Reading a nanobody interface on a Flavobacteriales protein, substitution by substitution

The starting design was a 124-residue nanobody set against a carboxypeptidase-like regulatory domain-containing protein from Flavobacteriales. All structures and outcomes here were computed, and none was measured at the bench. Residues are numbered sequentially along each chain, without an antibody numbering scheme.

Target sequence: MGMKLKNFLTICVFLSFLTNAKTQTIVSGTVMDEKINVPLPGAIITEKGTTNGTTSDFDGNFSLKITGESGKIEVSYLRYTTITLSFDGDSDLGTISLSTKKKKKKKKKKKNTN

Starting nanobody: QVKLEESGGGLVQAGGSLRLSCAASERNENRKEDAWFRQAPGAEREFVAVIRLSDGSTYYADSVKGRFTISRDNAKVTVYLQMNNLKREDTAVYFCAVIIPDPGSPRGISFWYWGQGTQVTVSS

Modelled complex:
Amino acid sequence: MGMKLKNFLTICVFLSFLTNAKTQTIVSGTVMDEKINVPLPGAIITEKGTTNGTTSDFDGNFSLKITGESGKIEVSYLRYTTITLSFDGDSDLGTISLSTKKKKKKKKKKKNTN
Amino acid sequence: QVKLEESGGGLVQAGGSLRLSCAASERNENRKEDAWFRQAPGAEREFVAVIRLSDGSTYYADSVKGRFTISRDNAKVTVYLQMNNLKREDTAVYFCAVIIPDPGSPRGISFWYWGQGTQVTVSS
Repeated sequence: MGMKLKNFLTICVFLSFLTNAKTQTIVSGTVMDEKINVPLPGAIITEKGTTNGTTSDFDGNFSLKITGESGKIEVSYLRYTTITLSFDGDSDLGTISLSTKKKKKKKKKKKNTN
Repeated sequence: QVKLEESGGGLVQAGGSLRLSCAASERNENRKEDAWFRQAPGAEREFVAVIRLSDGSTYYADSVKGRFTISRDNAKVTVYLQMNNLKREDTAVYFCAVIIPDPGSPRGISFWYWGQGTQVTVSS
């Protein structure tokens, strides 16, 4: 009524290989303008440190299959401040609000007449 | 794989008009959106316009709104960008793109296919 020890060890090693094959990470979200809360179509979403990326659609939505299990994404749009967001595993990041880059105001030059 | 080829670019004086075309190598019934982007030398790629094929809705970047019009043919194989009242700031390489959902992927993974671009140069 006994299983040989070496047969038990072989089964355990095989099962260990099976348990390591299960993660494919998808990171998703919706890119919006912070002020007026409208979608930003055409935003660039990049997995930081890689060439992997995608673009937001008409409704501002994106889904990106990630090469790692965790990491960071950058979300960029012309004339908007780039945001970097962390993810750990399969993530729906919800609304990602971008703000426009602030232009430096020029000083008014004609106020000081002494 | 969808291949895209832009045409209709060129040199035009400020205030002028151009019409860009983007021909797809094949019709795709799952095609979701068509778009135009542009990139000036040394700048980031900029969204210009998008058309959603399901309902024909359009959206434009603020910089081109009222001057540019995205449209497509009846067969949904060719997308156009009519560019009116061109300004020097419109000088760029213009790229078309099409968005095709991956039918086997969860949560809306889509493939973006890009053309090689066509140069638009607006002179004074």

The nanobody sat across several of the target's strands and the loop carrying F58 and D59. Its CDR2 residues V50, R52, S57 and Y59 gathered around target F58, with R52 also forming a salt bridge to D59. From CDR1, K32 paired with target D57, and E33 lay against D57 and F58. CDR3 reached target I26, T55, S56, S63 and L64, while framework residues F37, E46 and F47 covered the target around P41, G42, T55 and L78. Each variant was compared with its parent, the best design up to that point.

R52M was predicted to weaken binding to the target severely. In the parent, this CDR2 arginine lay against target F58 and paired with D59. Methionine keeps a long, flexible chain but has no charge, and the variant could not be placed on the target with any confidence. I infer that nonpolar bulk alone was not enough here.

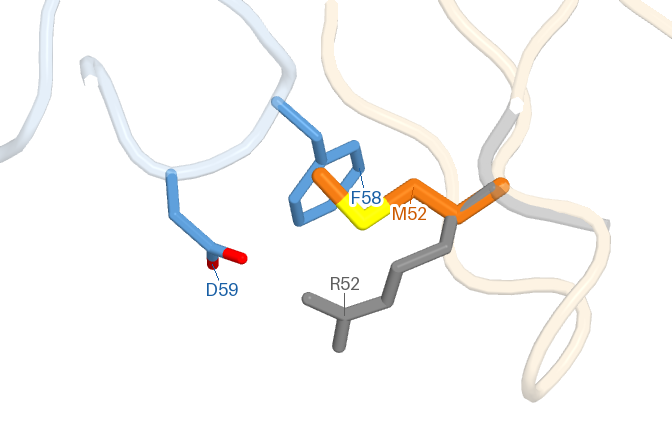
R52M laid onto the parent's pose beside target F58 and D59, with the old side chain gray, the new one orange and target residues blue. Here and below, any dashes link polar atoms that lie close in one sampled model; a bond that most other predictions lack is treated as absent in the text.

With E33G swapped in, the nanobody ended up a far weaker binder in the prediction, with no dependable docking geometry. The CDR1 glutamate had been uncomfortably near the like charge of target D57, but it had also rested on D57 and F58 and hydrogen-bonded to the F58 backbone. Glycine removes the whole side chain and loosens the main chain, which probably cost more than any relief from repulsion.

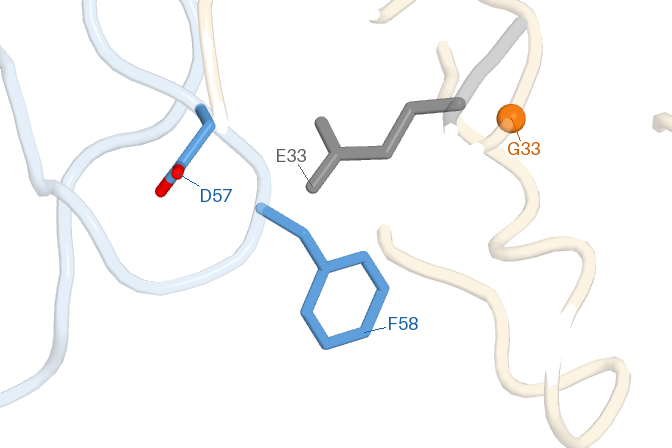
E33G laid onto the parent's pose, with target D57 and F58.

The nanobody bearing R52E was computed to engage the target much less tightly than the parent did. Reversing the charge put a carboxylate where arginine had paired with target D59, in a patch already acidic from D57. No reliable complex emerged, so repulsion is my inference from the parent's structure.

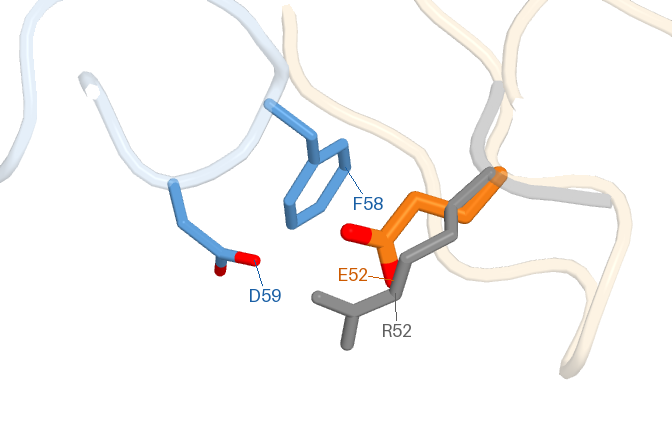
R52E laid onto the parent's pose, with target F58 and D59.

In the modelled complex, the R52N variant bound far less favorably than the parent, again without settling into a credible position. Asparagine can donate hydrogen bonds, but it is short and neutral. With a nonpolar, an acidic and a polar replacement all faring badly, the site seemed to need arginine's combination of reach across target F58 and positive charge at D59.

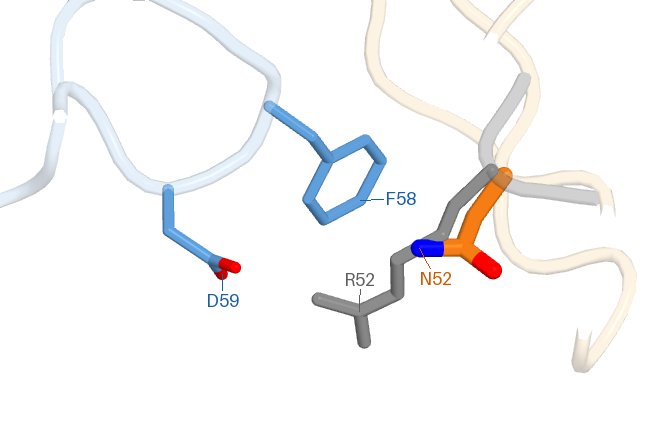
R52N laid onto the parent's pose, with target F58 and D59.

My read on Y59W from the prediction was a probable loss in affinity. Tryptophan at this CDR2 position lay against target P41 and F58 just as tyrosine had, so the contacts did not explain the drop. The larger ring may have fitted less comfortably, or the hydroxyl may have been missed.

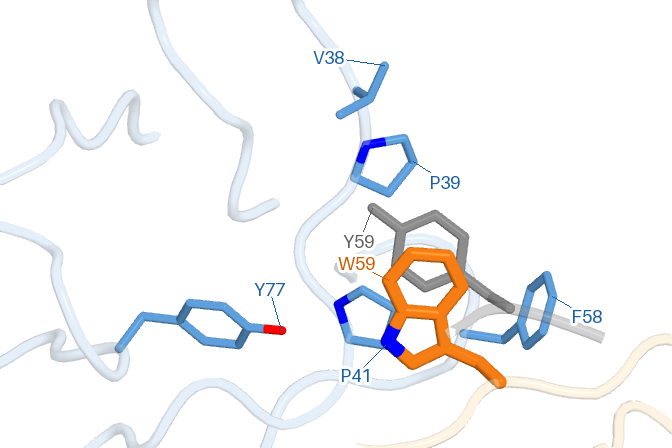
Y59W, with target V38, P39, P41, F58 and Y77.

In the model, P106K appeared to leave the nanobody no better or worse at binding. The CDR3 proline had rested on target I26, whereas the lysine found no lasting partner. Elsewhere, binder W114 came to lie against target T55. Either that compensated, or the proline's contact was worth little in this parent, which stayed in place.

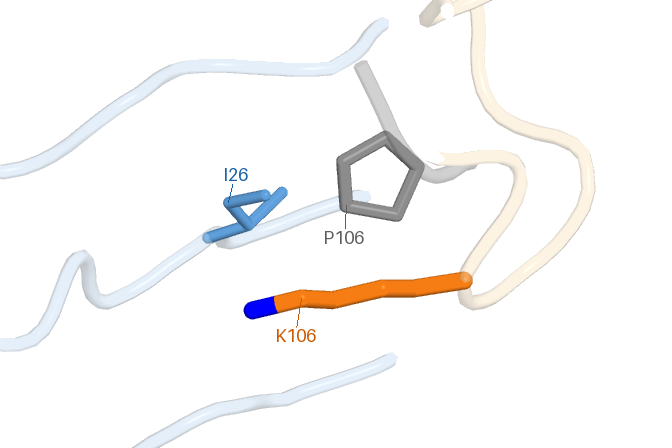
P106K, with target I26.

G108N left predicted binding essentially unchanged and was not kept. This CDR3 glycine had only grazed target S63, and asparagine made no persistent contact with the target. The loop apparently had room for a side chain here but no use for this one.

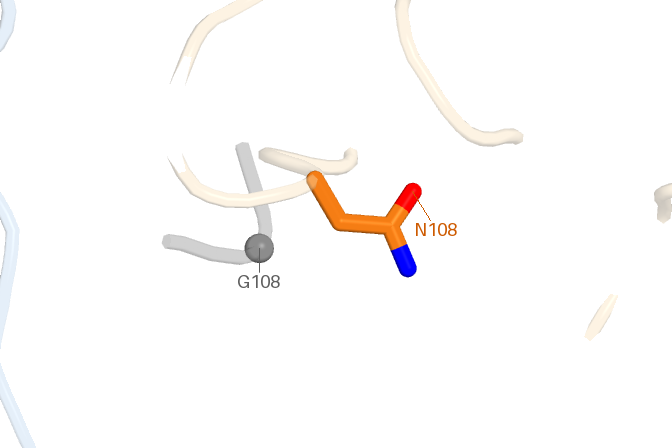
G108N, with the parent nanobody laid onto the variant's pose and no target residue near enough to draw.

Exchanging glutamate for glutamine in E33Q gave a stronger predicted binder. Glutamine is nearly the same shape, and it kept both the packing on target D57 and F58 and the hydrogen bond to the F58 backbone. Its neutral amide, however, could donate hydrogen bonds to D57 and D59, so an acid facing an acid became a complementary pairing. I take that to be the main reason for the gain.

The surrounding interface adjusted too. Binder Y59 gained a hydrogen bond to target Y77, and framework D62 formed a salt bridge with target R79, while binder I109 and W112 gave up their packing on S63 and T55, respectively. E33Q was carried forward as the new parent.

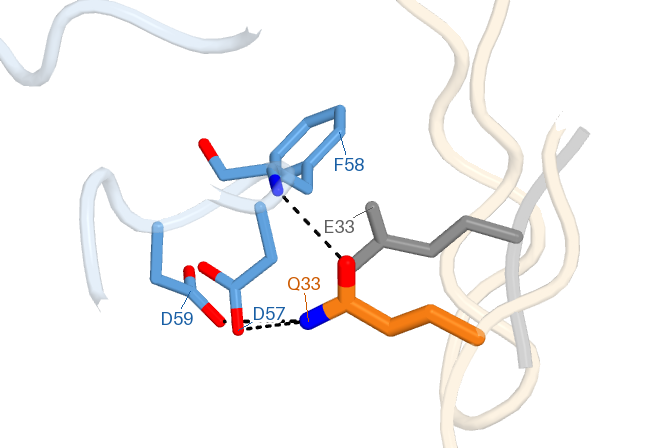
E33Q, with target D57, F58 and D59.

The nanobody carrying Q33L was predicted to hold the target far less tightly than its parent, and its placement became uncertain. Leucine is roughly glutamine's size, but its side chain cannot hydrogen-bond to target D57 or D59. Since even glutamate had supported a bound pose where glycine and leucine did not, the position seemed to need a polar side chain of some length, preferably uncharged.

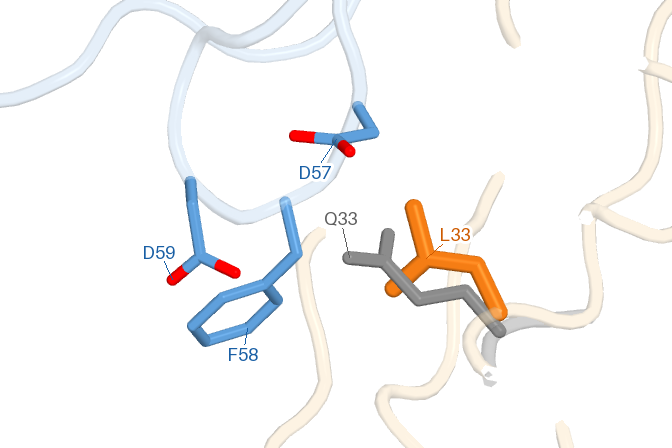
Q33L laid onto the parent's pose, with target D57, F58 and D59.

In the computed complex, F111S bound much less favorably than the parent. The CDR3 phenylalanine had spread across target I26, S63 and K65, and serine kept no stable contact there. Hydrogen bonds also disappeared farther away, from binder Q33 to target D59, Y59 to Y77 and W112 to T55. That suggested the ring helped seat the whole nanobody as well as covering its own patch of strand.

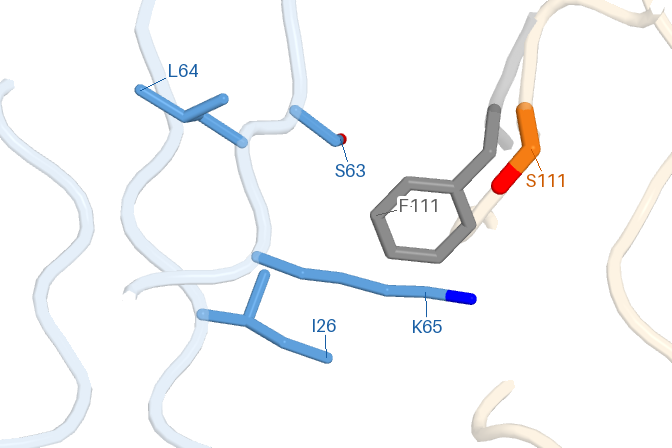
F111S, with target I26, S63, L64 and K65.

I read the prediction for I99N as a likely loss in affinity. This CDR3 isoleucine had pressed against target D57, which asparagine only brushed. Binder I109 picked up packing on target S63, and W112 and W114 on T55, but the Q33 hydrogen bond to D59, the W112 hydrogen bond to T55 and the D62 salt bridge to R79 were lost. A polar group at this position may have unsettled the base of the loop and shifted the fit.

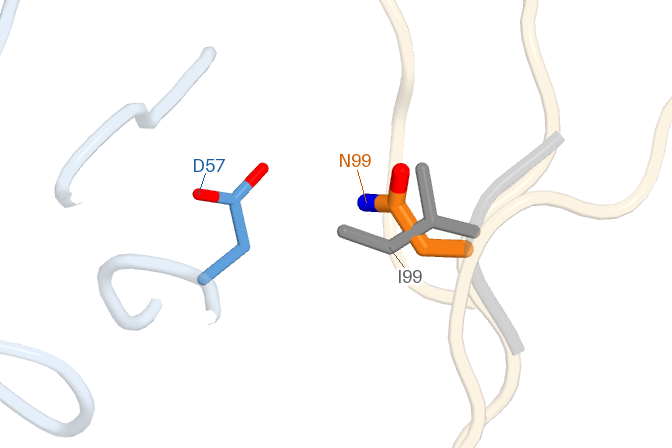
I99N, with target D57.

S57F appeared in the model to make the nanobody worse at binding. Both serine and phenylalanine at this CDR2 position touched target F58, so the added ring found no new partner, and binder W112 lost its hydrogen bond to target T55. Crowding around the already well-covered F58 is plausible, although the contacts did not establish it.

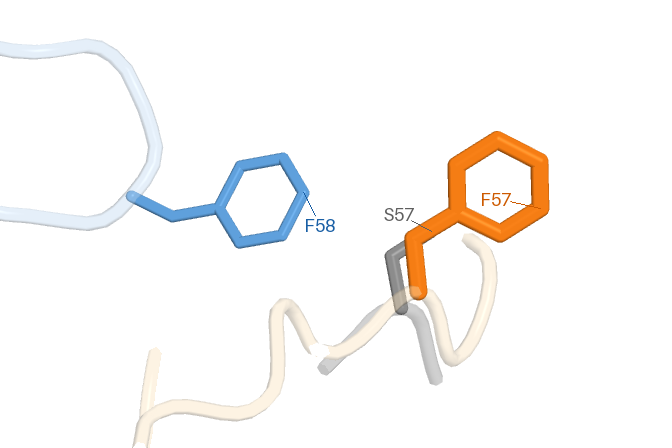
Binder S57F, with target F58.

I109L was predicted to strengthen binding. In the parent, this CDR3 isoleucine rested on target I26 alone, whereas leucine reached I26, S28 and S63. Nearby, binder P106 settled against target I26 and D90, and R107 gained a hydrogen bond to the I26 backbone. Leucine branches one carbon farther from the main chain, which probably let the loop lie more snugly on the strands without adding bulk. A hydrogen bond from binder W112 to target T55 dropped out here too, so its loss was no sure sign of a poorer design. I109L joined E33Q in the new parent.

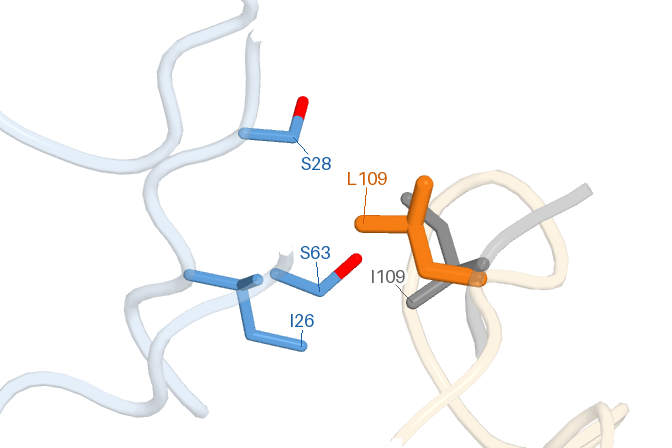
I109L, with target I26, S28 and S63.

With F111M in place, the nanobody came out a weaker predicted binder. Methionine still reached target I26, S63 and K65, as phenylalanine had, but binder P106 lost its packing on D90 and L109 its packing on S28. A flexible chain could evidently touch the same residues, yet the broad, rigid ring seemed better at supporting the rest of CDR3. The penalty was milder than it had been for serine in the earlier parent.

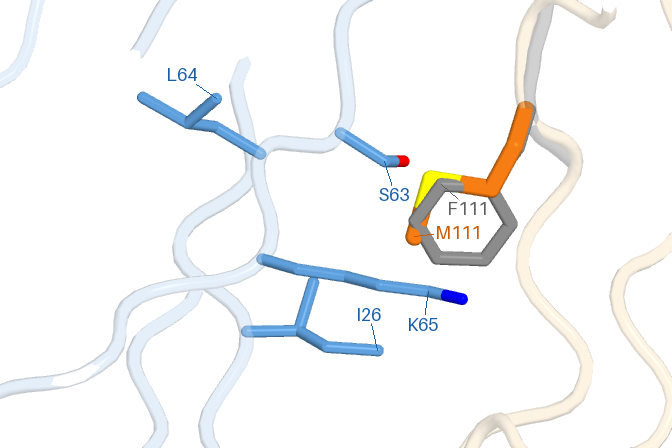
F111M, with target I26, S63, L64 and K65.

The P106S nanobody was modelled as engaging the target less tightly than the parent did. Proline now lay against both target I26 and D90, while serine made only a glancing contact with D90. Lysine had been tolerated here earlier, when the proline touched only I26. The proline may have become more valuable once the loop had reseated, though the two tests differed in both parent and replacement.

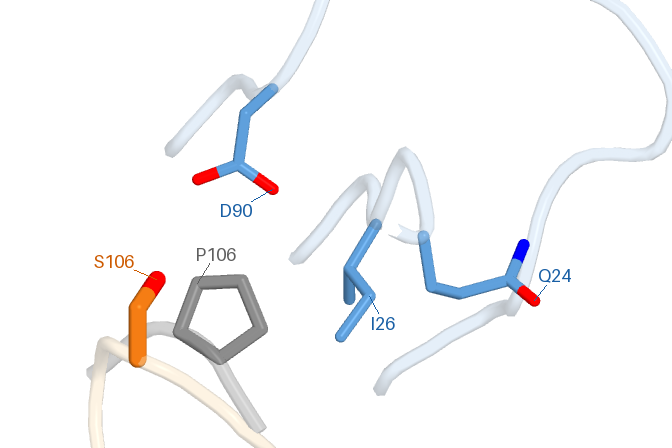
P106S, with target Q24, I26 and D90.

In the predicted complex, I99V bound about as favorably as the parent and was not adopted. Valine scarcely reached target D57, where isoleucine had made firm contact. Asparagine had loosened the same contact and done worse, so the D57 contact alone could not account for both results. More likely, the position was served by a nonpolar, beta-branched side chain, with its exact length mattering less.

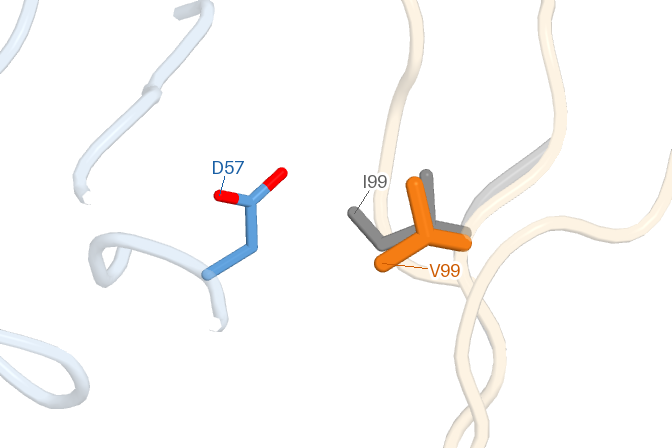
I99V, with target D57.

The best design overall was E33Q/I109L. It was predicted to bind far better than the starting nanobody, and its interface was modelled with confidence.

Final nanobody: QVKLEESGGGLVQAGGSLRLSCAASERNENRKQDAWFRQAPGAEREFVAVIRLSDGSTYYADSVKGRFTISRDNAKVTVYLQMNNLKREDTAVYFCAVIIPDPGSPRGLSFWYWGQGTQVTVSS

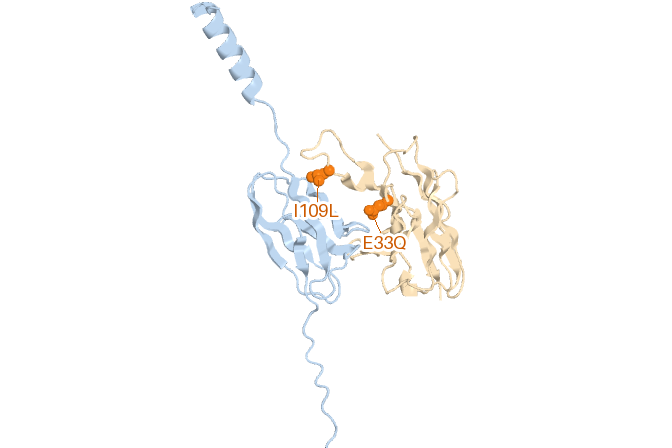
The whole final complex, with the target pale blue, the nanobody pale orange and the substituted side chains at 33 and 109 as orange spheres.

The predictions favored a binder that satisfied two neighboring surfaces. At the target's D57, F58 and D59, they favored arginine at binder position 52 for reach and charge, and glutamine at 33 to donate hydrogen bonds to the acids. Around these, they preferred a small serine at 57, tyrosine at 59 against target P41, F58 and Y77, and isoleucine or valine at 99. On the strand surface of target I26, S28, S63 and K65, they favored close nonpolar packing from phenylalanine at 111 and leucine at 109, with proline at 106 beside them. Binder R107 and D62 added salt bridges to target D90 and R79 in the final model, though neither was varied.

The predictions argued against placing acids next to target D57 and D59, stripping the polar groups from binder 33 or 52, enlarging 57 or 59, making 99 polar, or giving up the ring at 111. Both predicted gains came from substitutions that kept a side chain's size while matching its charge or branching more closely to the surface it faced.